# A minibinder against a DUF234 domain-containing protein

The binder covers a stretch of β-sheet on its target, a DUF234 domain-containing protein from Eubacteriales, along with neighboring loops and both ends of the chain. This surface mixes aromatic and aliphatic side chains with charged ones. The target sequence may represent a single domain of the protein.

Target: MWELNAKGRLPFCFDKVGRWWNNNTEIDLVAYDSTGQDILFGECKYTKEPMDIDIFYTLLEKKKAVIWNKDNRRESFIFFSINGYTERMKALAAVRNDILLCEQTL

Starting binder: QQRFLFDVDARDFGGLSDDEYEMMLSIVAYKLMARKRPERALRFFERLIRHLESSPDADRKFLRFVRREYRDLRRRYRRQ

Modelled complex:
Amino acid sequence: MWELNAKGRLPFCFDKVGRWWNNNTEIDLVAYDSTGQDILFGECKYTKEPMDIDIFYTLLEKKKAVIWNKDNRRESFIFFSINGYTERMKALAAVRNDILLCEQTL
Amino acid sequence: QQRFLFDVDARDFGGLSDDEYEMMLSIVAYKLMARKRPERALRFFERLIRHLESSPDADRKFLRFVRREYRDLRRRYRRQ
Repeated sequence: MWELNAKGRLPFCFDKVGRWWNNNTEIDLVAYDSTGQDILFGECKYTKEPMDIDIFYTLLEKKKAVIWNKDNRRESFIFFSINGYTERMKALAAVRNDILLCEQTL
Repeated sequence: QQRFLFDVDARDFGGLSDDEYEMMLSIVAYKLMARKRPERALRFFERLIRHLESSPDADRKFLRFVRREYRDLRRRYRRQ
């Protein structure tokens, strides 16, 4: 089982989860609460290299294209990596309360 | 023009636990993985189903959903 080790850390109870894209970009995971102001953006990496901070900064740029409650939303970020995370990525998540790094044990 | 491919709507279920909400996110991630790593994705679904079947409080609609997703994924990648 994928162990998120994220008890009490999910920012909201979302009602919709899926992929998002437009003509120029795509985001692996977007989740939101249709009645609230909370949105979650996520990316997955399934390669040999650990996930590094570049994916977060790319996602910060990509999420600007998501048209949902743009001026009044609370944003959070989630990442899934099959081969873990670099020390820079772990350090970033440790100092920010809006980033969740998922641990995979399967 | 943005597009949203909806994989899961939590309102379809009877009342998910916090763990089941986390499982929904994992389901989306493993469905994306199946394009590159179908065997690993299928093993995740098999383990998830066993876990839910052994959990007396598991949401029945959620278990049916996970079983359906697993069957569809196996059919698509067949030898898994």

The 80-residue binder pairs its N-terminal strand with the target strand around V17, R19 and W21. Its first helix crosses target F14, L29 and F80, and its second lies near the target's termini. All structures and outcomes here are computational predictions, and real binding may differ.

Each trial mutates the incumbent, the best design up to that point. Mutations always refer to the binder, and because they come in pairs, their individual effects can only be inferred.

## The helical face and the paired strand

Trial 1 introduces R11Q+Y30H, and predicted affinity is essentially unchanged. In the loop after the binder's strand, glutamine replaces a salt bridge to target D15 with a hydrogen bond and removes a positive charge near target K16. On the first helix, H30 gives up tyrosine's packing against target W2 and hydrogen-bonds to target Q104. These exchanges may roughly balance, and the starting design stays.

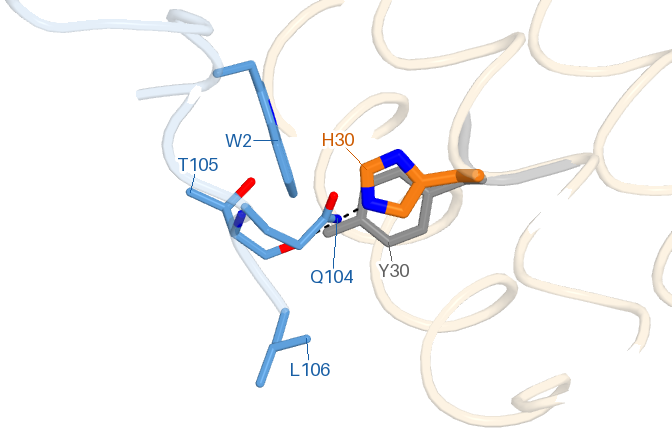
Y30H near target W2, Q104 and L106, with the old side chain gray, the new one orange and target residues blue. These views use one predicted model apiece and draw its polar contacts as dashes; a bond that most other predictions lack is treated as absent in the text.

In trial 2, Y30F+R40H is predicted to bind far more weakly. In the incumbent, Y30 touches target W2, while R40 on the second helix rests against target I82 and hydrogen-bonds to the backbone of target L106. Phenylalanine lacks tyrosine's hydroxyl, and histidine lacks arginine's reach. The variant cannot be placed reliably on the target, so the cause is unresolved.

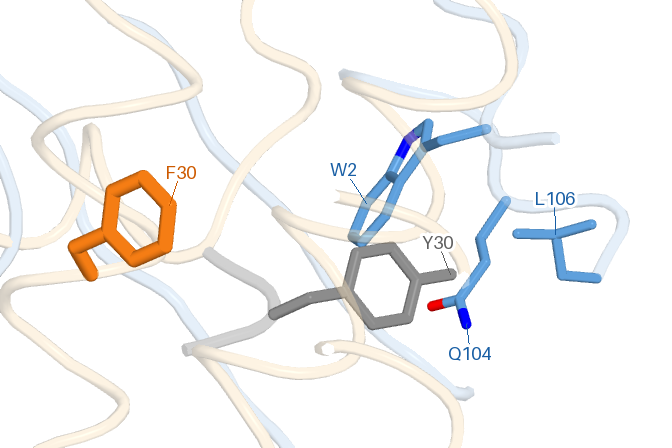
Y30F laid onto the earlier design's pose, beside target W2, Q104 and L106.

With M24V+L32H in trial 3, predicted affinity falls sharply. Both sites are on the first helix, where M24 contacts target F14 and L32 lies against target R19, D28 and Y46. Valine is shorter and less suited to a helix, and histidine puts a polar ring in place of an aliphatic group. Either could disturb packing, but no dependable binding geometry emerges to show how.

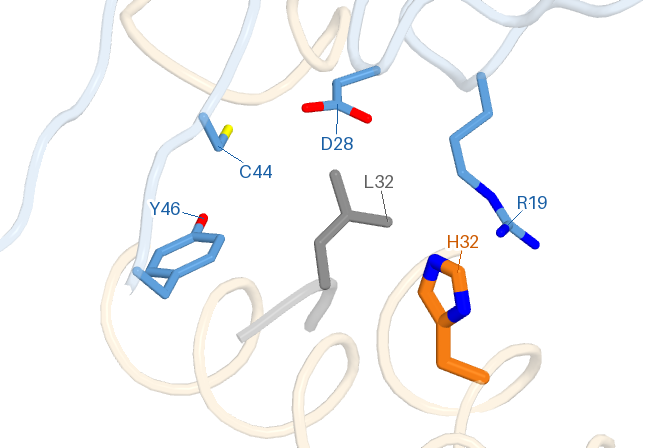
L32H superimposed on the earlier design's pose, with target R19, D28 and Y46.

Trial 4 tests D7E+R40Y, and predicted affinity rises. Strand residue E7 keeps the backbone hydrogen bond to target V17. Y40 still lies against target I82, offering it an aromatic face, but loses the bond to target L106. Elsewhere, binder M23, F44 and L48 gather around target W2 as binder Y30 leaves it. This hydrophobic enclosure may explain the gain, and the variant becomes the incumbent.

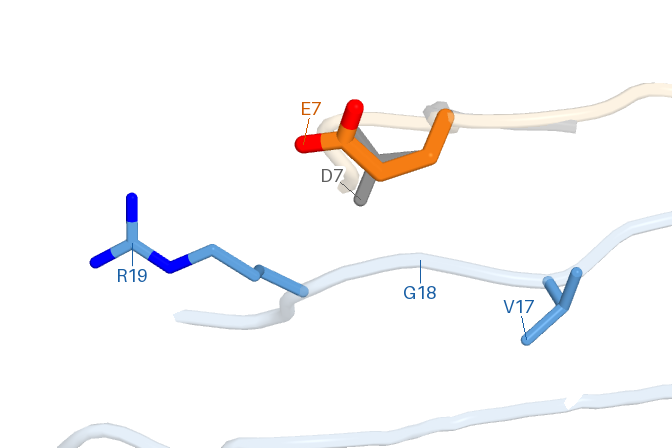
D7E alongside target V17, G18 and R19.

## The sheet surface and the strand edge

R3M+A29I, in trial 5, is expected to be a weaker binder. M3 preserves arginine's backbone pairing and packing with target W21. On the first helix, A29 touches only target F80, whereas isoleucine also reaches target L4 and C44 and makes a backbone hydrogen bond to target Y46. The added contacts do not explain the loss, though a branched side chain may fit awkwardly here.

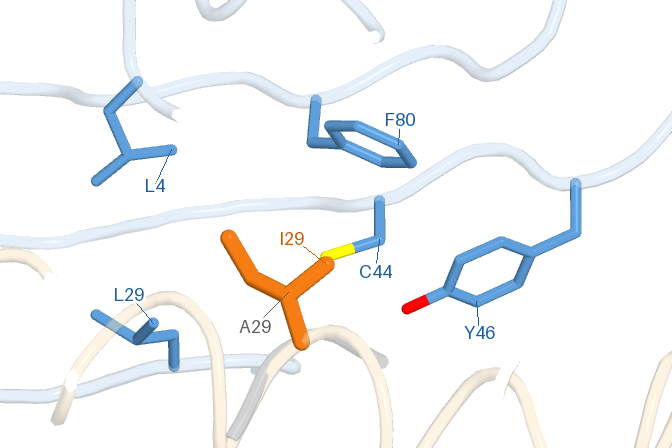
A29I among target L4, C44, Y46 and F80.

Predicted affinity is much lower for M24R+R47H in trial 6. Arginine at position 24 trades methionine's packing on target F14 and V17 for hydrogen bonds to the backbone of target F14 and D15, plausibly a poor exchange on a hydrophobic patch. On the second helix, H47 touches target M1 and gives up arginine's packing and hydrogen bond with target L106. Binder M23 also leaves target W2.

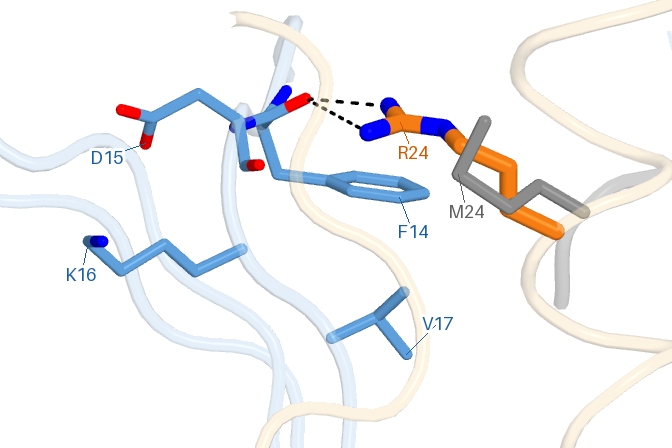
M24R next to target F14, D15 and V17.

In trial 7, E7V+M23L underperforms in silico. V7 retains the backbone bond to target V17, and L23 on the first helix contacts target W2 as methionine does. Binder D9 gains packing on target K16, but binder L48 loses touch with target W2. A less adaptable leucine may unsettle the cluster around that tryptophan, although the contacts offer only thin evidence.

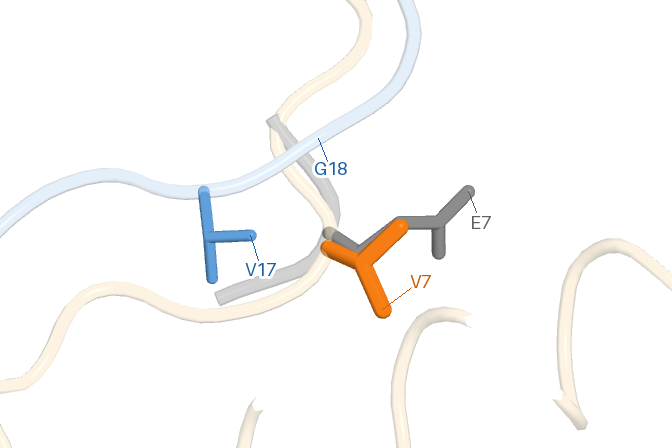
E7V beside target V17 and G18.

Trial 8 combines F4Q+A29M, and predicted affinity falls. Strand residue F4 packs against target W20 and Y32, whereas glutamine only grazes the target. Binder Q2 also loses a hydrogen bond to target W20, and binder Y30 parts from target Q104. M29 extends beyond target F80 to L29, C44 and I78. Lost aromatic packing is a likely cost, and crowding at position 29 may add to it.

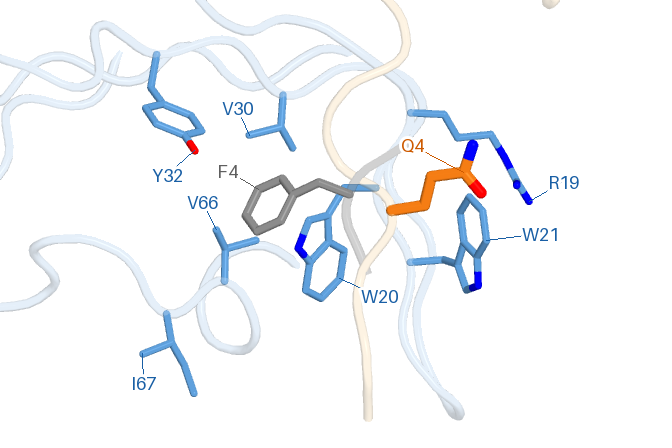
F4Q with target W20, W21 and Y32.

## Helix ends and binder loops

L32M+Y40F leaves predicted affinity about level in trial 9. M32 lies against target R19 and D28 just as leucine does. F40 keeps the contact with target I82 and adds target L106, suggesting that tyrosine's hydroxyl is dispensable. Both mutations conserve the chemistry of their sites, and the incumbent is retained.

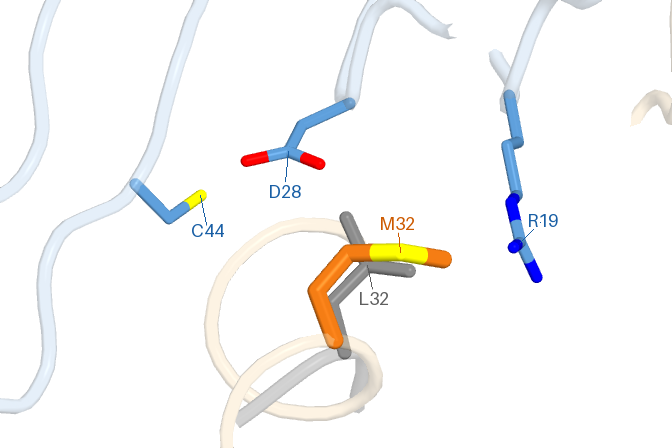
L32M against target R19 and D28.

Trial 10, A10H+L48V, is predicted to bind more weakly. Loop residue H10 keeps alanine's backbone bond and packing with target D15, but neighboring binder R11 loses its salt bridge to that aspartate. On the second helix, the shorter V48 no longer reaches target W2, and binder L25 also loses target L40. Both a crowded loop and thinner cover over the tryptophan could contribute.

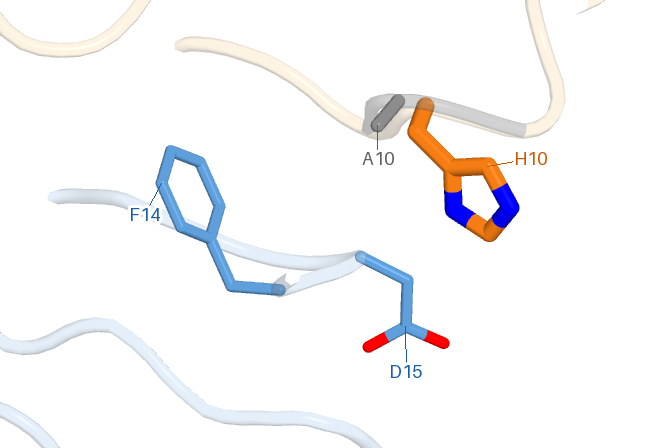
A10H near target F14 and D15.

For D9K+A29D in trial 11, predicted affinity drops steeply. Binder D9 forms a salt bridge with target K16, so lysine would replace attraction with repulsion. Aspartate at position 29 would put a charge where alanine meets the ring of target F80. Both costs are inferred from the incumbent, since the variant's position on the target is uncertain.

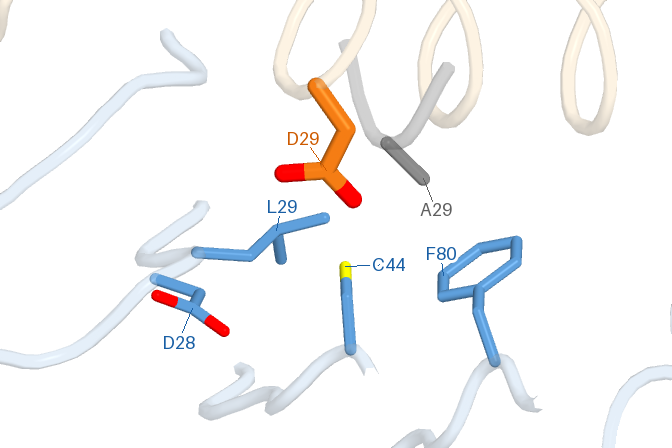
A29D overlaid on the earlier design's pose, with target L29, C44 and F80.

Q2W+M33Y, in trial 12, is expected to be a far weaker binder. Near the binder's N-terminus, Q2 packs and hydrogen-bonds with target W20 and I67, while M33 on the first helix contacts target Y46. Large, rigid rings may not fit where these flexible side chains sit, but the prediction gives no trustworthy complex in which to check.

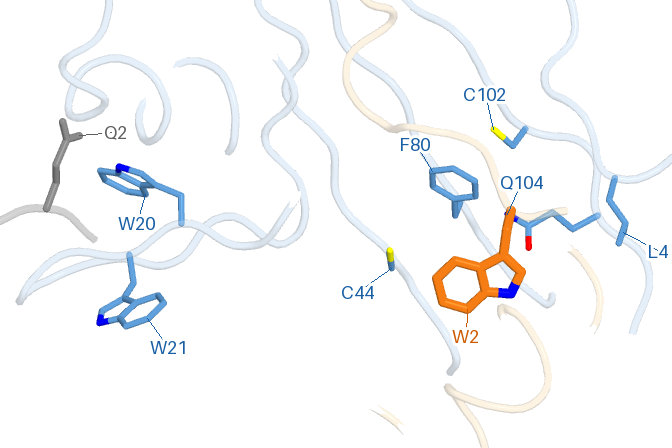
Q2W mapped onto the earlier design's pose, with target residues including W20, W21 and F80.

Trial 13 makes Q2M+Y30M, with little change in predicted affinity. Methionine at position 2 gives up glutamine's hydrogen bonds and packs against target W20, Y32 and W68. M30 moves from tyrosine's partner, target Q104, to target W2, which gains binder S26 and loses binder L48. Nonpolar packing seems able to substitute for these polar contacts, but the incumbent stays.

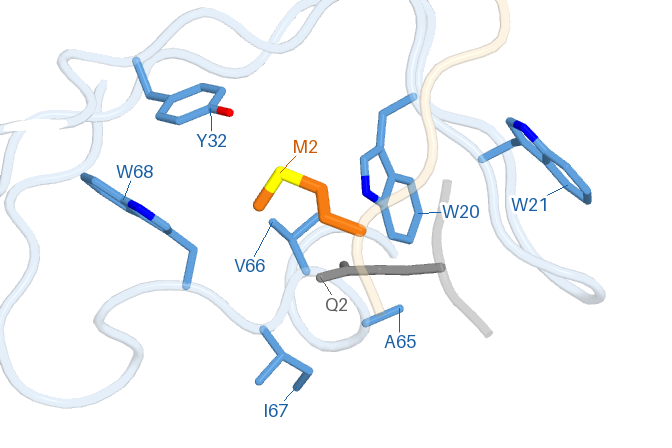
Q2M among target W20, Y32, I67 and W68.

## Around target F14 and along the strand

Predicted affinity is lower with A10I+A29L in trial 14. I10 keeps its contacts with target D15 and adds target F14 and V17. L29, like alanine, touches only target F80, and binder Y30 loses packing on target Q104. The contacts give no clear cause, but the result fits the other losses that accompany enlargement of either alanine.

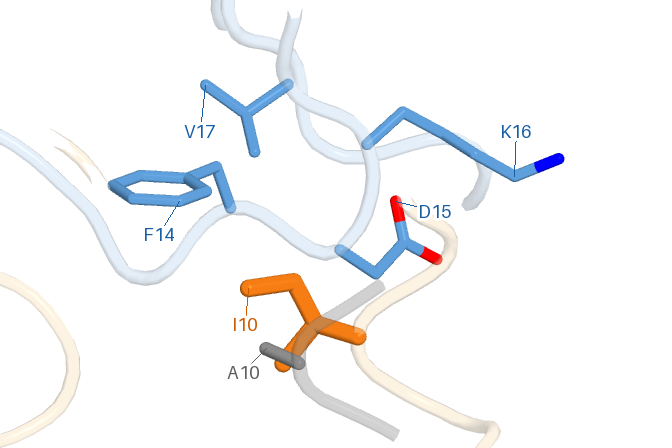
A10I beside target F14, D15 and V17.

In trial 15, D18R+L25M performs much like the incumbent in silico and is not carried forward. On the first helix, D18 has no persistent partner, whereas arginine hydrogen-bonds to the backbone of target L10 and touches target C13. M25 keeps target F14, L29 and L40, exchanging target L10 for V17 and F80. Binder L48 leaves target W2, which may offset the additions.

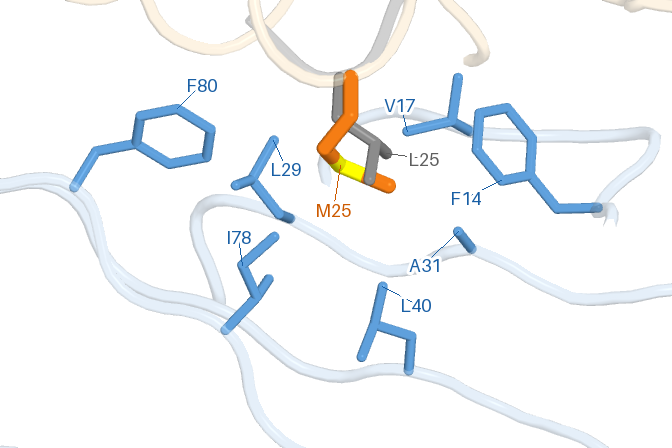
L25M surrounded by target F14, V17, L29, L40 and F80.

Trial 16 pairs F6G+Y21F, and predicted affinity is far lower. Strand residue F6 lies on target K16, V17 and Y32, while glycine hardly makes contact. On the first helix, F21 preserves tyrosine's packing on target C13 and F14, though binder M23 loses target W2. Glycine is the likelier cause, since it removes a side chain and may loosen the paired strand.

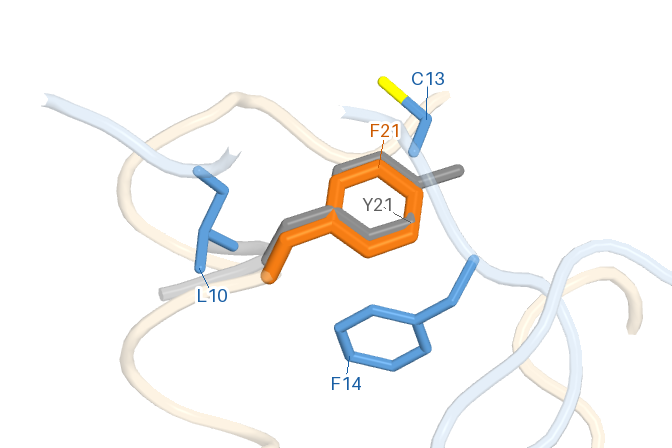
Y21F with target L10, C13 and F14.

R3H+F6L, in trial 17, is predicted to bind more tightly. H3 keeps the backbone bond and packing with target W21, and its ring may suit the indole. L6 retains only target K16 of phenylalanine's partners, while binder F4 gains target V66. Binder V8, R11 and L25 each shed some packing, so the contacts do not fully explain the gain. The variant becomes the incumbent.

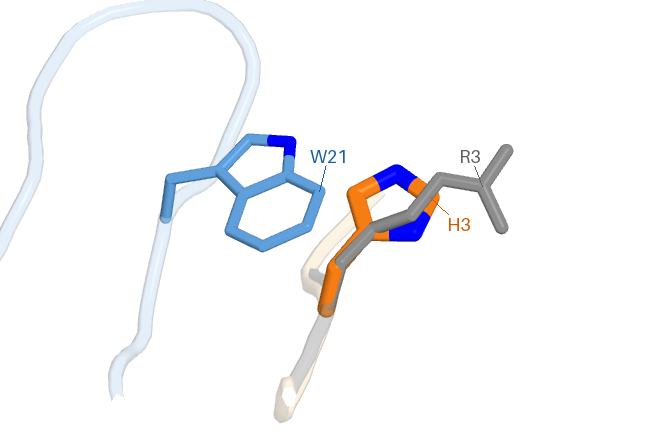
R3H against target W21.

## The interface as a whole

The best design carries R3H+F6L+D7E+R40Y. Its interface is modelled with confidence, and its predicted affinity is far higher than that of the starting binder.

Final binder: QQHFLLEVDARDFGGLSDDEYEMMLSIVAYKLMARKRPEYALRFFERLIRHLESSPDADRKFLRFVRREYRDLRRRYRRQ

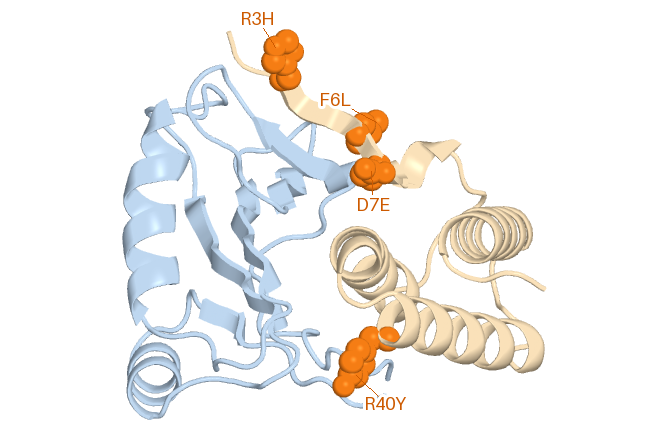
The final complex, with the target pale blue, the binder pale orange and side chains that differ from the start as orange spheres.

The predictions favor a binder strand whose backbone pairs with target D15, V17, R19 and W21. Along it, they favor histidine at position 3, an aromatic ring at 4 against target W20 and Y32, and a hydrophobic side chain at 6, where leucine suffices. Glutamate at 7 is part of the best design, and an acid at 9 complements target K16.

On the helices, they favor nonpolar residues at 24 and 25 over the target's F14 and V17 patch, leucine or methionine at 32, and tyrosine or phenylalanine at 40 against target I82. Binder M23, F44 and L48 supply hydrophobic cover for target W2. Positions 2, 11, 18 and 30 accept some changes in chemistry.

Every variant that replaces binder A10 or A29 has lower predicted affinity, even when it adds contacts, so both appear best kept small. The predictions also argue against glycine at 6, a positive charge at 9, valine or arginine at 24, histidine at 32 or 40, and bulky rings at 2 and 33, although each of these is seen only alongside a second mutation.